# Designing an antibody Fv against a BED-type domain-containing protein

Target, a BED-type domain-containing protein: MLQINTSKVSRWDQHGREHVVQVQRKGAQRTIRCDTCGWRKNAQFLPWLKAEEHLAEEHQATVDPSAG

Starting Fv, with each chain numbered sequentially: VH: QVQLVQSGAEVKKPGASVKVSCKASGYTLSGDFINWVRQAPGQGLEWMGWIDTNSGTTNYAQKVQGRVTMTADTSTSTAYMDLRSLRSDDTAVYYCARSLGDPLTNYYEPLTVWGQGTTVTVSS VL: DIVMTQTPLSLSVTPGQPASISCKSSQSLVASDGYTKLYWYLQKPGQPPQLLIYEADQRFSGVPDRFSGSGSGTDFTLKISRVEAEDVGIYYCMQMLQTPWTFGQGTKVEIK

Backbone model:
């Protein structure tokens, strides 16, 4: 019996394509999963930072084209 | 890759205002909290507030409440801190620093990226 | 406001010797999610602060393993097993349990 919270980290690549990492928190468990490539990880610590790093490294998705 | 670059040093007289900019490069000002932290000469670190760059919601430290406005312009990836009615004890280095997180659950990751600091000198 | 108290405020260390810095909070820093919202920063001369330890005892990426954090609740310790010249600066503990975020007064570490 666990509370589940889901949020997302979105970044855009230079072609304007959005890439999303889903962040799921289920009790003390933190899991992250990339919607683009299916990469997933149990990220007990710093799941948002790890999601950002994945998007930048694997998908060159670092910006919002409208913002930058 | 992820950087925060601040505007240059300012010299002001008491009663004036100062607006410090903090430009993000290598990432989007979306889903961030941009925090402002100052440090008077020879003193420790003092948190001034943050802005949630998604909603524009702000949280200001009581000591500066009423004199500070924090804004973010996502189209230019730039956050701003405007401090009004300056006093000599506002002389400090002002840092911006970001944390990631989830505002809906009040989850904040640590301040991992800091700007280089902006020296503001207030003298009569 | 949560008050963060560091001791000592100044520490002069022979190179290669250990150093230990205490940080005490005015209330527990354990959040409802079970994590401890206590962080350690080093500010080297002329630089912005840099993160060393997060969640009381987790070393941030790139931080040498001679740095370690411990403690829970209200009592926390940063240890440097062997102080090197590059470790000179001011160490701050910080809480992020509730706003306003607050720092300890800082501990200046010098080489003697």
């Amino acid at each position: 019996m666990l509370q589940i919270n889901t949020s997302k980290v979105s970044r855009w690549d230079q072609h304007g394509r959005e890439h999303v990492v889903q962040v799921q928190r289920k009790g003390a468990q933190r899991t992250i999963r990339c919607d683009t490539c299916g990469w997933r990880k149990n990220a007990q610590f710093l799941p948002w930072l790890k999601a950002e790093e994945h998007l930048a490294e694997e998908h060159q998705a670092t910006v919002d084209p409208s913002a930058g | 890759q992820v950087q925060l670059v601040q505007s240059g040093a300012e010299v002001k007289k008491p009663g004036a205002s100062v607006k410090v900019s903090c430009k993000a490069s290598g990432y989007t000002l979306s889903g961030d909290f941009i925090n402002w932290v100052r440090q008077a000469p020879g003193q420790g670190l003092e948190w001034m507030g943050w802005i949630d760059t998604n909603s524009g919601t702000t949280n200001y430290a009581q000591k500066v409440q009423g004199r500070v406005t924090m804004t973010a312009d996502t189209s230019t990836s730039t956050a701003y801190m405007d401090l009004r009615s300056l006093r000599s004890d506002d002389t400090a280095v002002y840092y911006c620093a970001r944390s990631l997180g989830d505002p809906l659950t009040n989850y904040y990751e640590p301040l991992t990226v800091w700007g280089q600091g902006t020296t503001v000198t207030v003298s009569s | 406001d949560i008050v963060m108290t560091q001791t000592p405020l100044s520490l002069s260390v022979t190179p290669g010797q250990p150093a230990s810095i205490s940080c005490k909070s005015s209330q527990s820093l354990v959040a409802s999610d079970g994590y401890t919202k206590l962080y350690w920063y080093l500010q080297k001369p002329g630089q912005p602060p840099q993160l060393l330890i997060y969640e009381a005892d987790q070393r941030f990426s790139g931080v040498p393993d001679r740095f370690s954090g411990s403690g829970s609740g209200t009592d926390f310790t940063l240890k440097i097993s062997r102080v090197e010249a590059e470790d000179v600066g001011i160490y701050y503990c910080m809480q992020m349990l509730q706003t306003p975020w607050t720092f300890g007064q800082g501990t200046k570490v010098e080489i003697k």

Every structure and outcome here is a computed prediction, and none has been tested by experiment.

## 1. Heavy 98, 102 and 105

Q: What does heavy R98E/D102S/T105I do to the starting design?

A: It underperforms badly in silico, with no reliable binding pose. All three replacements lie in CDR-H3. Arg98 forms a salt bridge with target Glu52 despite nearby target Arg11, Asp102 rests against target Trp48, and Thr105 hydrogen-bonds to target Arg25. Glutamate could repel Glu52 and isoleucine lacks a hydroxyl, but the effects cannot be separated. The starting design remains the incumbent, the best so far.

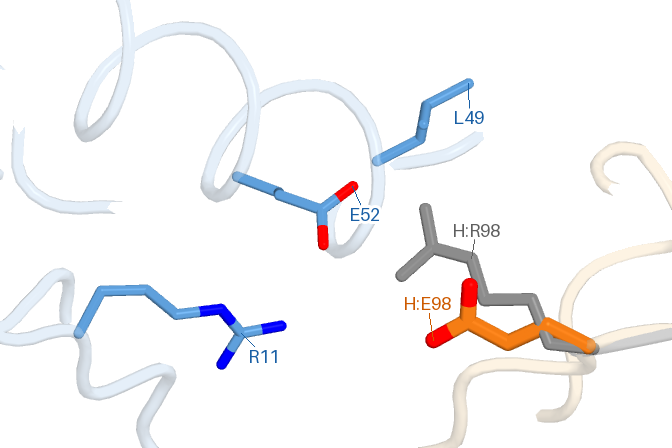
Heavy R98E overlaid on the earlier pose near target Arg11, Leu49 and Glu52, with the old side chain gray, the new one orange and target residues blue. Each close-up shows one of several predicted models, with close polar atoms joined by dashes; the text counts only contacts that most of the models share.

## 2. Heavy 107, light 35 and 55

Q: How does heavy Y107K fare with light Y35F/E55N?

A: The variant falls far below the incumbent in silico and cannot be placed with confidence. Heavy Tyr107 lies against target Trp48, and light Glu55 against target Phe45. Light Tyr35, in CDR-L1, contacts target Arg30, Gln44 and Phe45 and hydrogen-bonds to the Gln44 backbone. Losing a ring at 107 and a hydroxyl at 35 may both matter.

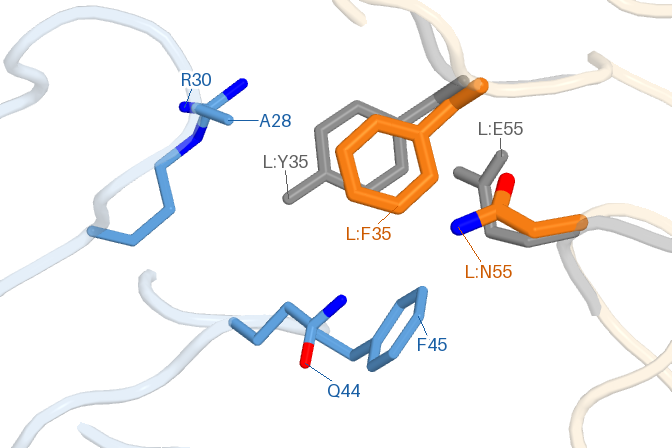
Light Y35F/E55N overlaid on the earlier pose beside target Arg30, Gln44 and Phe45.

## 3. Heavy 26 and 109

Q: What follows from heavy G26H/E109Y?

A: The pair underperforms by a wide margin in silico, leaving the pose uncertain. Gly26 in CDR-H1 only grazes target Thr62. Glu109 in CDR-H3 contacts target Leu46 and Trp48 and hydrogen-bonds to the backbone of Trp48 and Leu49. A carboxylate suits the exposed backbone amides near the start of a helix, a role tyrosine probably cannot fill, though His26 may also contribute.

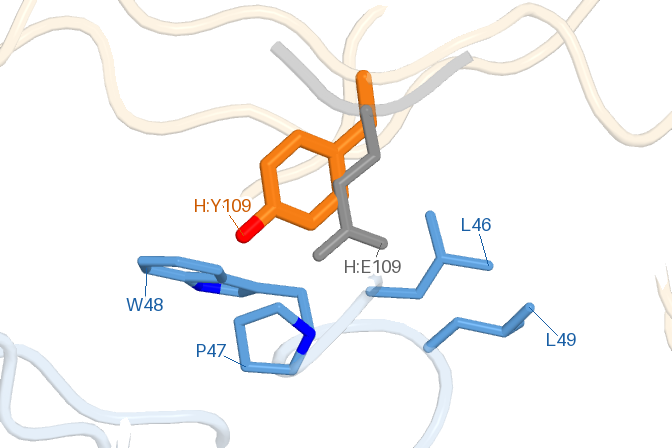
Heavy E109Y overlaid on the earlier pose near target Leu46, Trp48 and Leu49.

## 4. Heavy 100

Q: How does heavy L100R compare with the incumbent?

A: It draws level in silico and is not kept. Leu100 in CDR-H3 covers target Trp48 and Leu49. Arginine keeps the Trp48 contact and adds a salt bridge to target Glu52, but leaves Leu49 and approaches the positive target Arg11. Elsewhere, the salt bridge to target Arg30 passes from light Asp33 to heavy Asp102. The gains and losses appear to cancel.

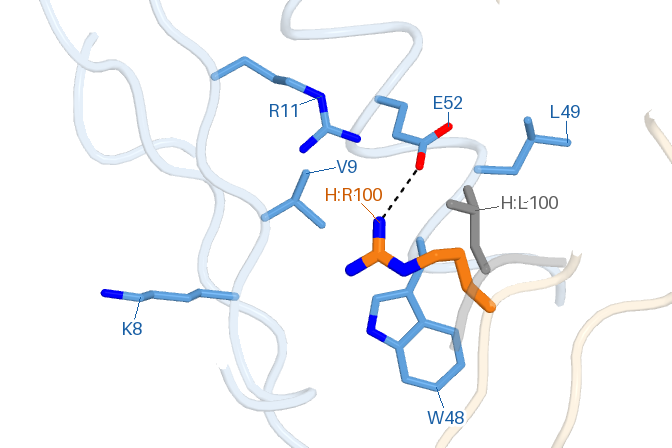
Heavy L100R with target Arg11, Trp48, Leu49 and Glu52.

## 5. Heavy 54 and 106

Q: What happens with heavy N54G/N106P?

A: In silico, this pair severely underperforms and yields no trustworthy pose. Neither Asn54 in CDR-H2 nor Asn106 in CDR-H3 touches the target consistently, so contacts do not explain the result. Glycine loosens a backbone and proline restricts it, so either might alter a loop's shape.

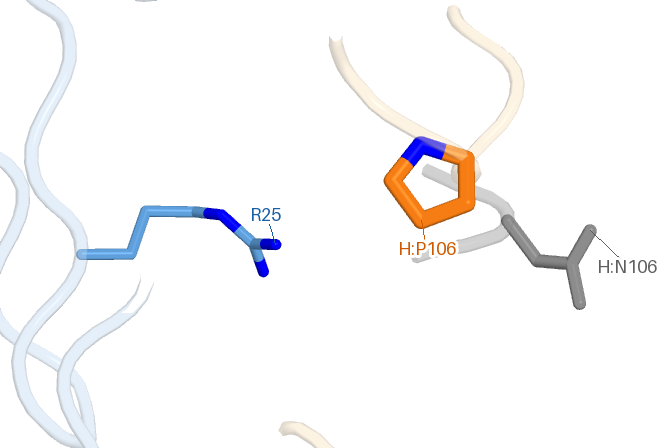
Heavy N106P overlaid on the earlier pose near target Arg25.

## 6. Light 54

Q: What is the effect of light Y54R?

A: This single replacement greatly underperforms in silico, and the complex is no longer confidently modelled. Tyr54 is a framework residue whose ring lies against target Phe45 and Leu46. A long, charged side chain probably suits this hydrophobic patch poorly.

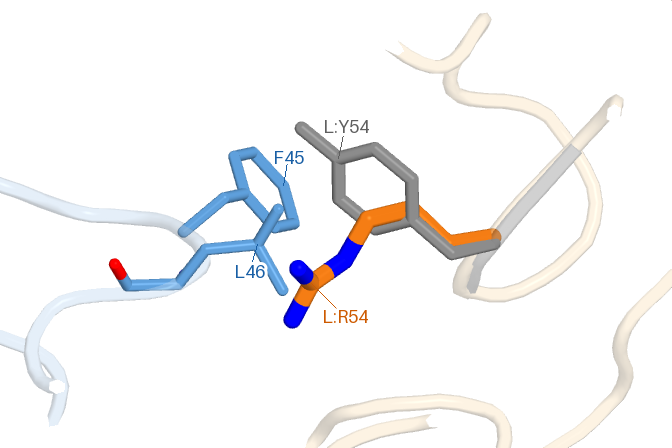
Light Y54R overlaid on the earlier pose beside target Phe45 and Leu46.

## 7. Heavy 100

Q: Where does heavy L100T leave the design?

A: Far behind the incumbent in silico, with no dependable pose. Threonine is shorter and more polar than the leucine covering target Trp48 and Leu49. Since arginine is tolerated, the likely problem is reach: arginine's long carbon chain still meets Trp48, while threonine may fall short.

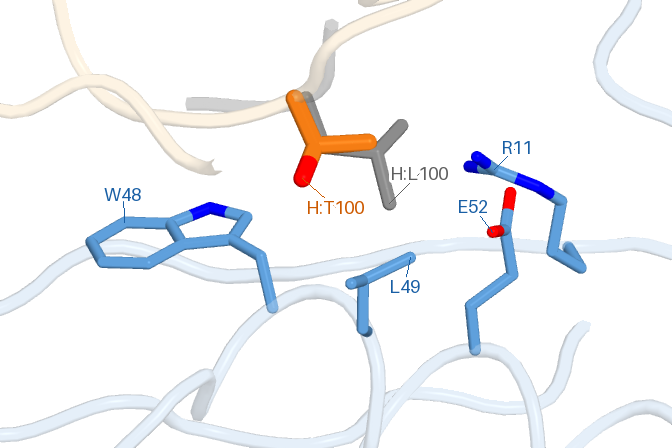
Heavy L100T with target Trp48, Leu49 and Glu52.

## 8. Heavy 100

Q: And how does heavy L100F fare?

A: It outperforms in silico and becomes the incumbent. Phenylalanine retains leucine's contacts with target Trp48 and Leu49 and extends to Glu52, suggesting that a broad nonpolar surface fits here. Heavy Tyr27 also gains contact with target Arg11, heavy Thr105 switches its hydrogen bond from target Arg25 to Arg30, and light Asp33 and Tyr35 lose their interactions with Arg30. The benefit may therefore not be purely local.

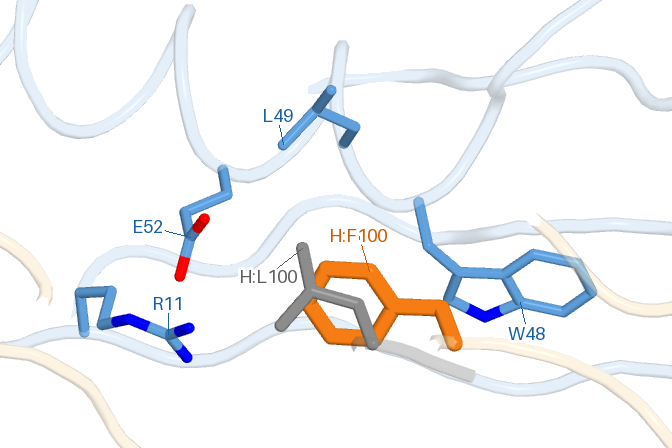
Heavy L100F with target Arg11, Trp48, Leu49 and Glu52.

## 9. Heavy 26 and 98, light 33

Q: What comes of heavy G26A/R98K with light D33Y?

A: The combination underperforms the Phe100 incumbent in silico. Heavy Ala26 brushes target Thr62 as glycine does, and heavy Lys98 preserves the salt bridge to target Glu52. Light Asp33 in CDR-L1 only skims target Ala28, whereas tyrosine contacts Gly27 and Ala28 and hydrogen-bonds to target Arg25. These added contacts do not explain the decline, though removing a negative charge near target arginines might.

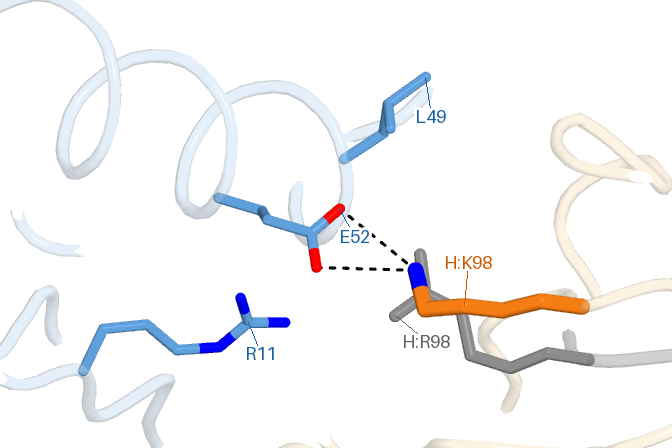
Heavy R98K near target Arg11, Leu49 and Glu52.

## 10. Heavy 106, light 35

Q: How do heavy N106G and light Y35H perform together?

A: They underperform sharply in silico, and the pose is unresolved. In the incumbent, light Tyr35 hydrogen-bonds to the backbone of target Ala28 and Gln44 and touches Phe45, while heavy Asn106 has no lasting target contact. The smaller histidine might lose these interactions, or glycine might loosen CDR-H3. This step cannot distinguish the two.

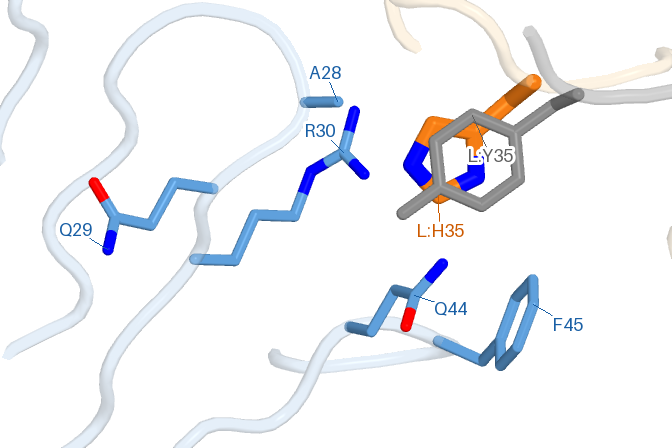
Light Y35H with target Ala28, Arg30, Gln44 and Phe45.

## 11. Heavy 98 and 105, light 54

Q: What results from heavy R98H/T105P with light Y54R?

A: A large drop in silico, without a credible pose. Mostly neutral histidine is unlikely to maintain heavy Arg98's salt bridge to target Glu52, and proline cannot supply heavy Thr105's hydrogen bond to target Arg30. Light Y54R, beside target Phe45 and Leu46, is damaging alone in step 6, so we learn little about the other replacements.

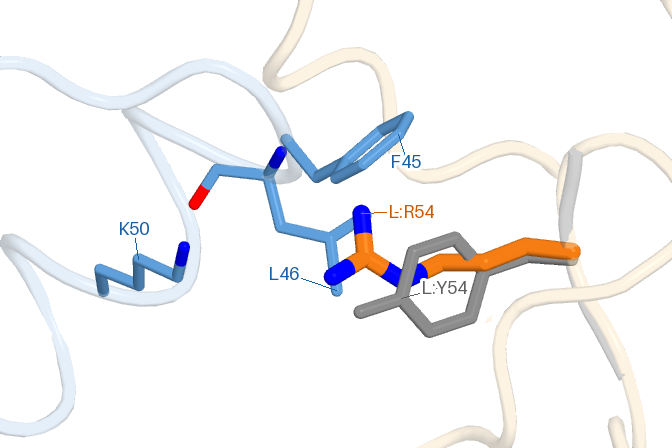
Light Y54R overlaid on the earlier pose near target Phe45, Leu46 and Lys50.

## 12. Heavy 57 and 100, light 54

Q: What does heavy T57N/F100L do alongside light Y54V?

A: The trio outperforms in silico and is carried forward as the incumbent. The restored heavy Leu100 touches target Trp48, Leu49 and Glu52, as phenylalanine does. Light Val54 gives up target Phe45 but keeps Leu46, suggesting that a small hydrophobic residue suffices. Heavy 57, in CDR-H2, has no consistent target contact before or after.

Elsewhere, heavy Asp102 gains a hydrogen bond to target Ser7, heavy Thr105 bonds to target Arg25 again, and heavy Tyr107 settles against that arginine. The design differs from the start only by heavy T57N and light Y54V, but neither can be credited alone.

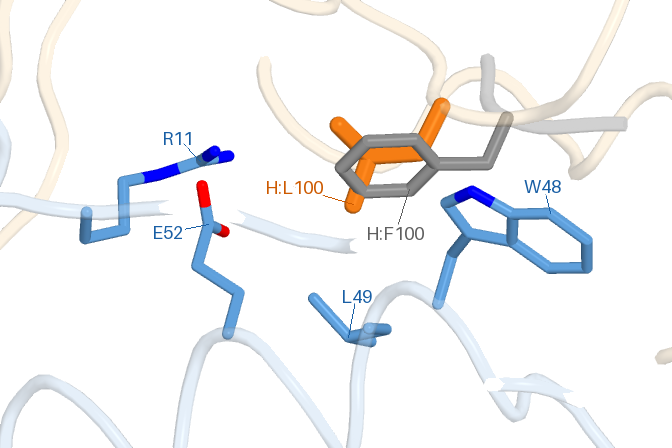
Heavy F100L with target Trp48, Leu49 and Glu52.

## 13. Heavy 27, 101 and 112

Q: How does heavy Y27D/G101K/T112I measure up?

A: It underperforms drastically in silico, with no convincing placement on the target. Tyr27 and Thr112 make only glancing contact with target Thr62 and Leu49, respectively. Gly101 in CDR-H3 hydrogen-bonds through its backbone to target Trp48. Lysine could crowd that close approach, although losing the Tyr27 ring could also disturb CDR-H1.

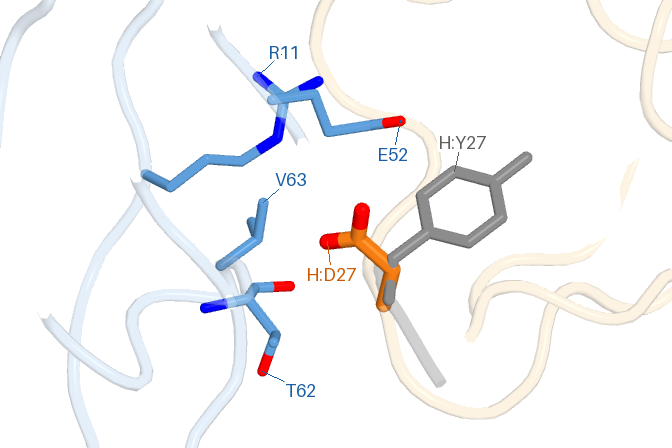
Heavy Y27D overlaid on the earlier pose near target Arg11, Glu52, Thr62 and Val63.

## 14. Heavy 108

Q: What is the outcome of heavy Y108F?

A: It roughly matches the incumbent in silico and is not adopted. Neither ring at this CDR-H3 position contacts the target steadily, so the hydroxyl appears dispensable.

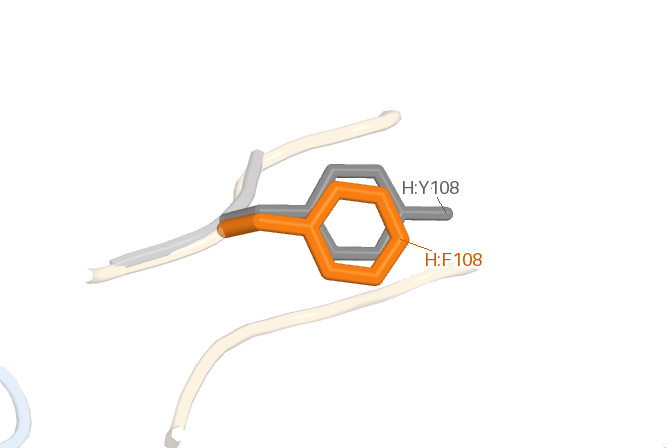
Heavy Y108F, with no target residue close enough to be drawn.

## 15. Heavy 27, 98 and 109

Q: What happens under heavy Y27G/R98Y/E109Y?

A: The variant heavily underperforms in silico, and its pose is undetermined. Tyr27 scarcely meets target Thr62, but Arg98 pairs with target Glu52 and Glu109 bonds to the backbone of target Trp48 and Leu49. Removing both charged anchors is a plausible cause. The result echoes step 3, although E109Y again has company.

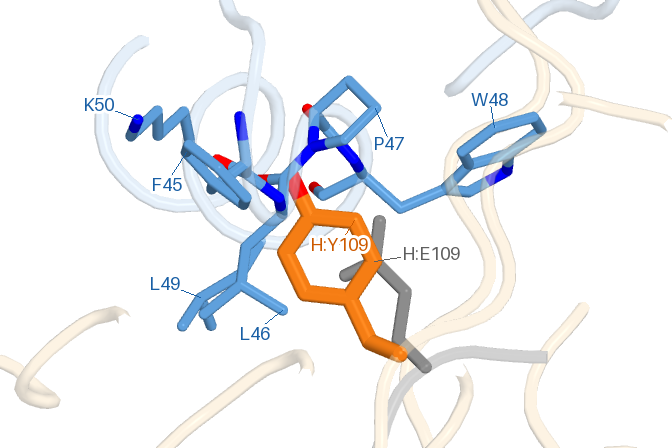
Heavy E109Y overlaid on the earlier pose near target Leu46, Trp48 and Leu49.

## 16. Light 35 and 37

Q: How does light Y35H/K37Q fare?

A: This CDR-L1 pair outperforms in silico and becomes the incumbent. His35 keeps tyrosine's contacts with target Ala28 and Arg30, including the hydrogen bond to the Ala28 backbone. It gives up target Gln44 and Phe45 but adds a hydrogen bond to Arg30. Lys37 holds a positive charge near that arginine, whereas neutral Gln37 merely brushes it.

Less repulsion and a new hydrogen bond could both help. Y35H also appears in step 10, so that setback may reflect heavy N106G, the retained Lys37 or the different background.

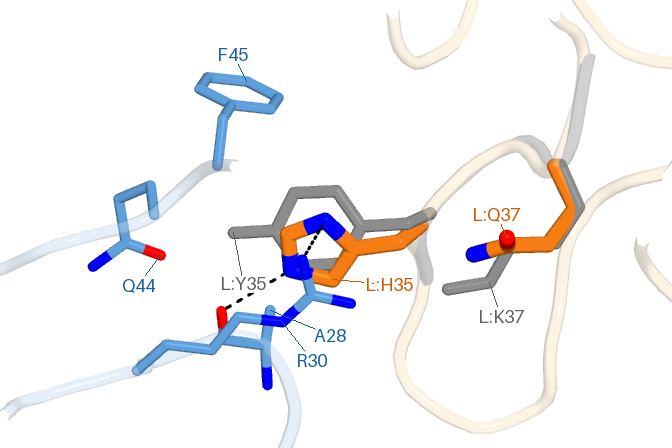
Light Y35H/K37Q with target Ala28, Arg30, Gln44 and Phe45.

## The resulting design

The best design overall comes from step 16 and carries heavy T57N and light Y35H/K37Q/Y54V. It far outperforms the start in silico, and its predicted interface is moderately confident.

Final Fv: VH: QVQLVQSGAEVKKPGASVKVSCKASGYTLSGDFINWVRQAPGQGLEWMGWIDTNSGNTNYAQKVQGRVTMTADTSTSTAYMDLRSLRSDDTAVYYCARSLGDPLTNYYEPLTVWGQGTTVTVSS VL: DIVMTQTPLSLSVTPGQPASISCKSSQSLVASDGHTQLYWYLQKPGQPPQLLIVEADQRFSGVPDRFSGSGSGTDFTLKISRVEAEDVGIYYCMQMLQTPWTFGQGTKVEIK

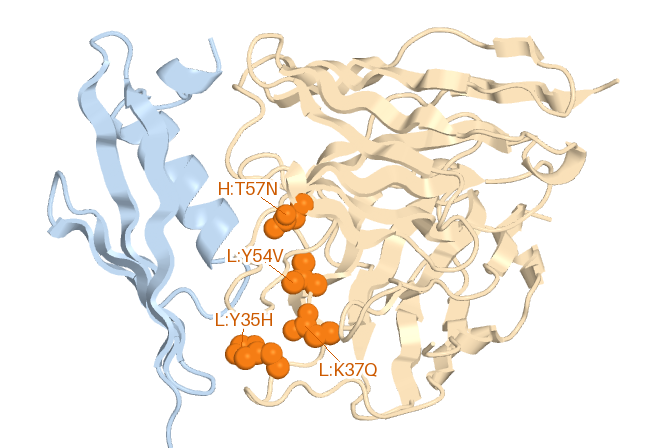
The final complex, with the target pale blue, the binder pale orange and side chains that differ from the start as orange spheres.

## What this target wants from a binder

The predictions favor nonpolar cover for target Phe45, Leu46, Trp48 and Leu49. Heavy 100 does well with leucine or phenylalanine and tolerates arginine, supported by heavy Tyr107 and Pro110 and light Phe60. Light 54 accommodates tyrosine or valine.

Polar anchors surround this patch. Heavy Arg98 pairs with target Glu52, heavy Glu109 bonds to the target helix backbone, and heavy Gly101 approaches Trp48 closely. These look worth keeping, though none is tested alone. At the edges, heavy Thr28 and Ser30 bond to target Asp64, and heavy Asp102 to target Ser7.

Around target Arg25 and Arg30, the models favor acidic or neutral polar partners: light Asp33, Glu55, His35 and Gln37, and heavy Thr105.

The clearest replacements to avoid are threonine at heavy 100 and arginine at light 54. The predictions also suggest, less firmly, avoiding positive charge at light 37 and glycine or proline at heavy 106.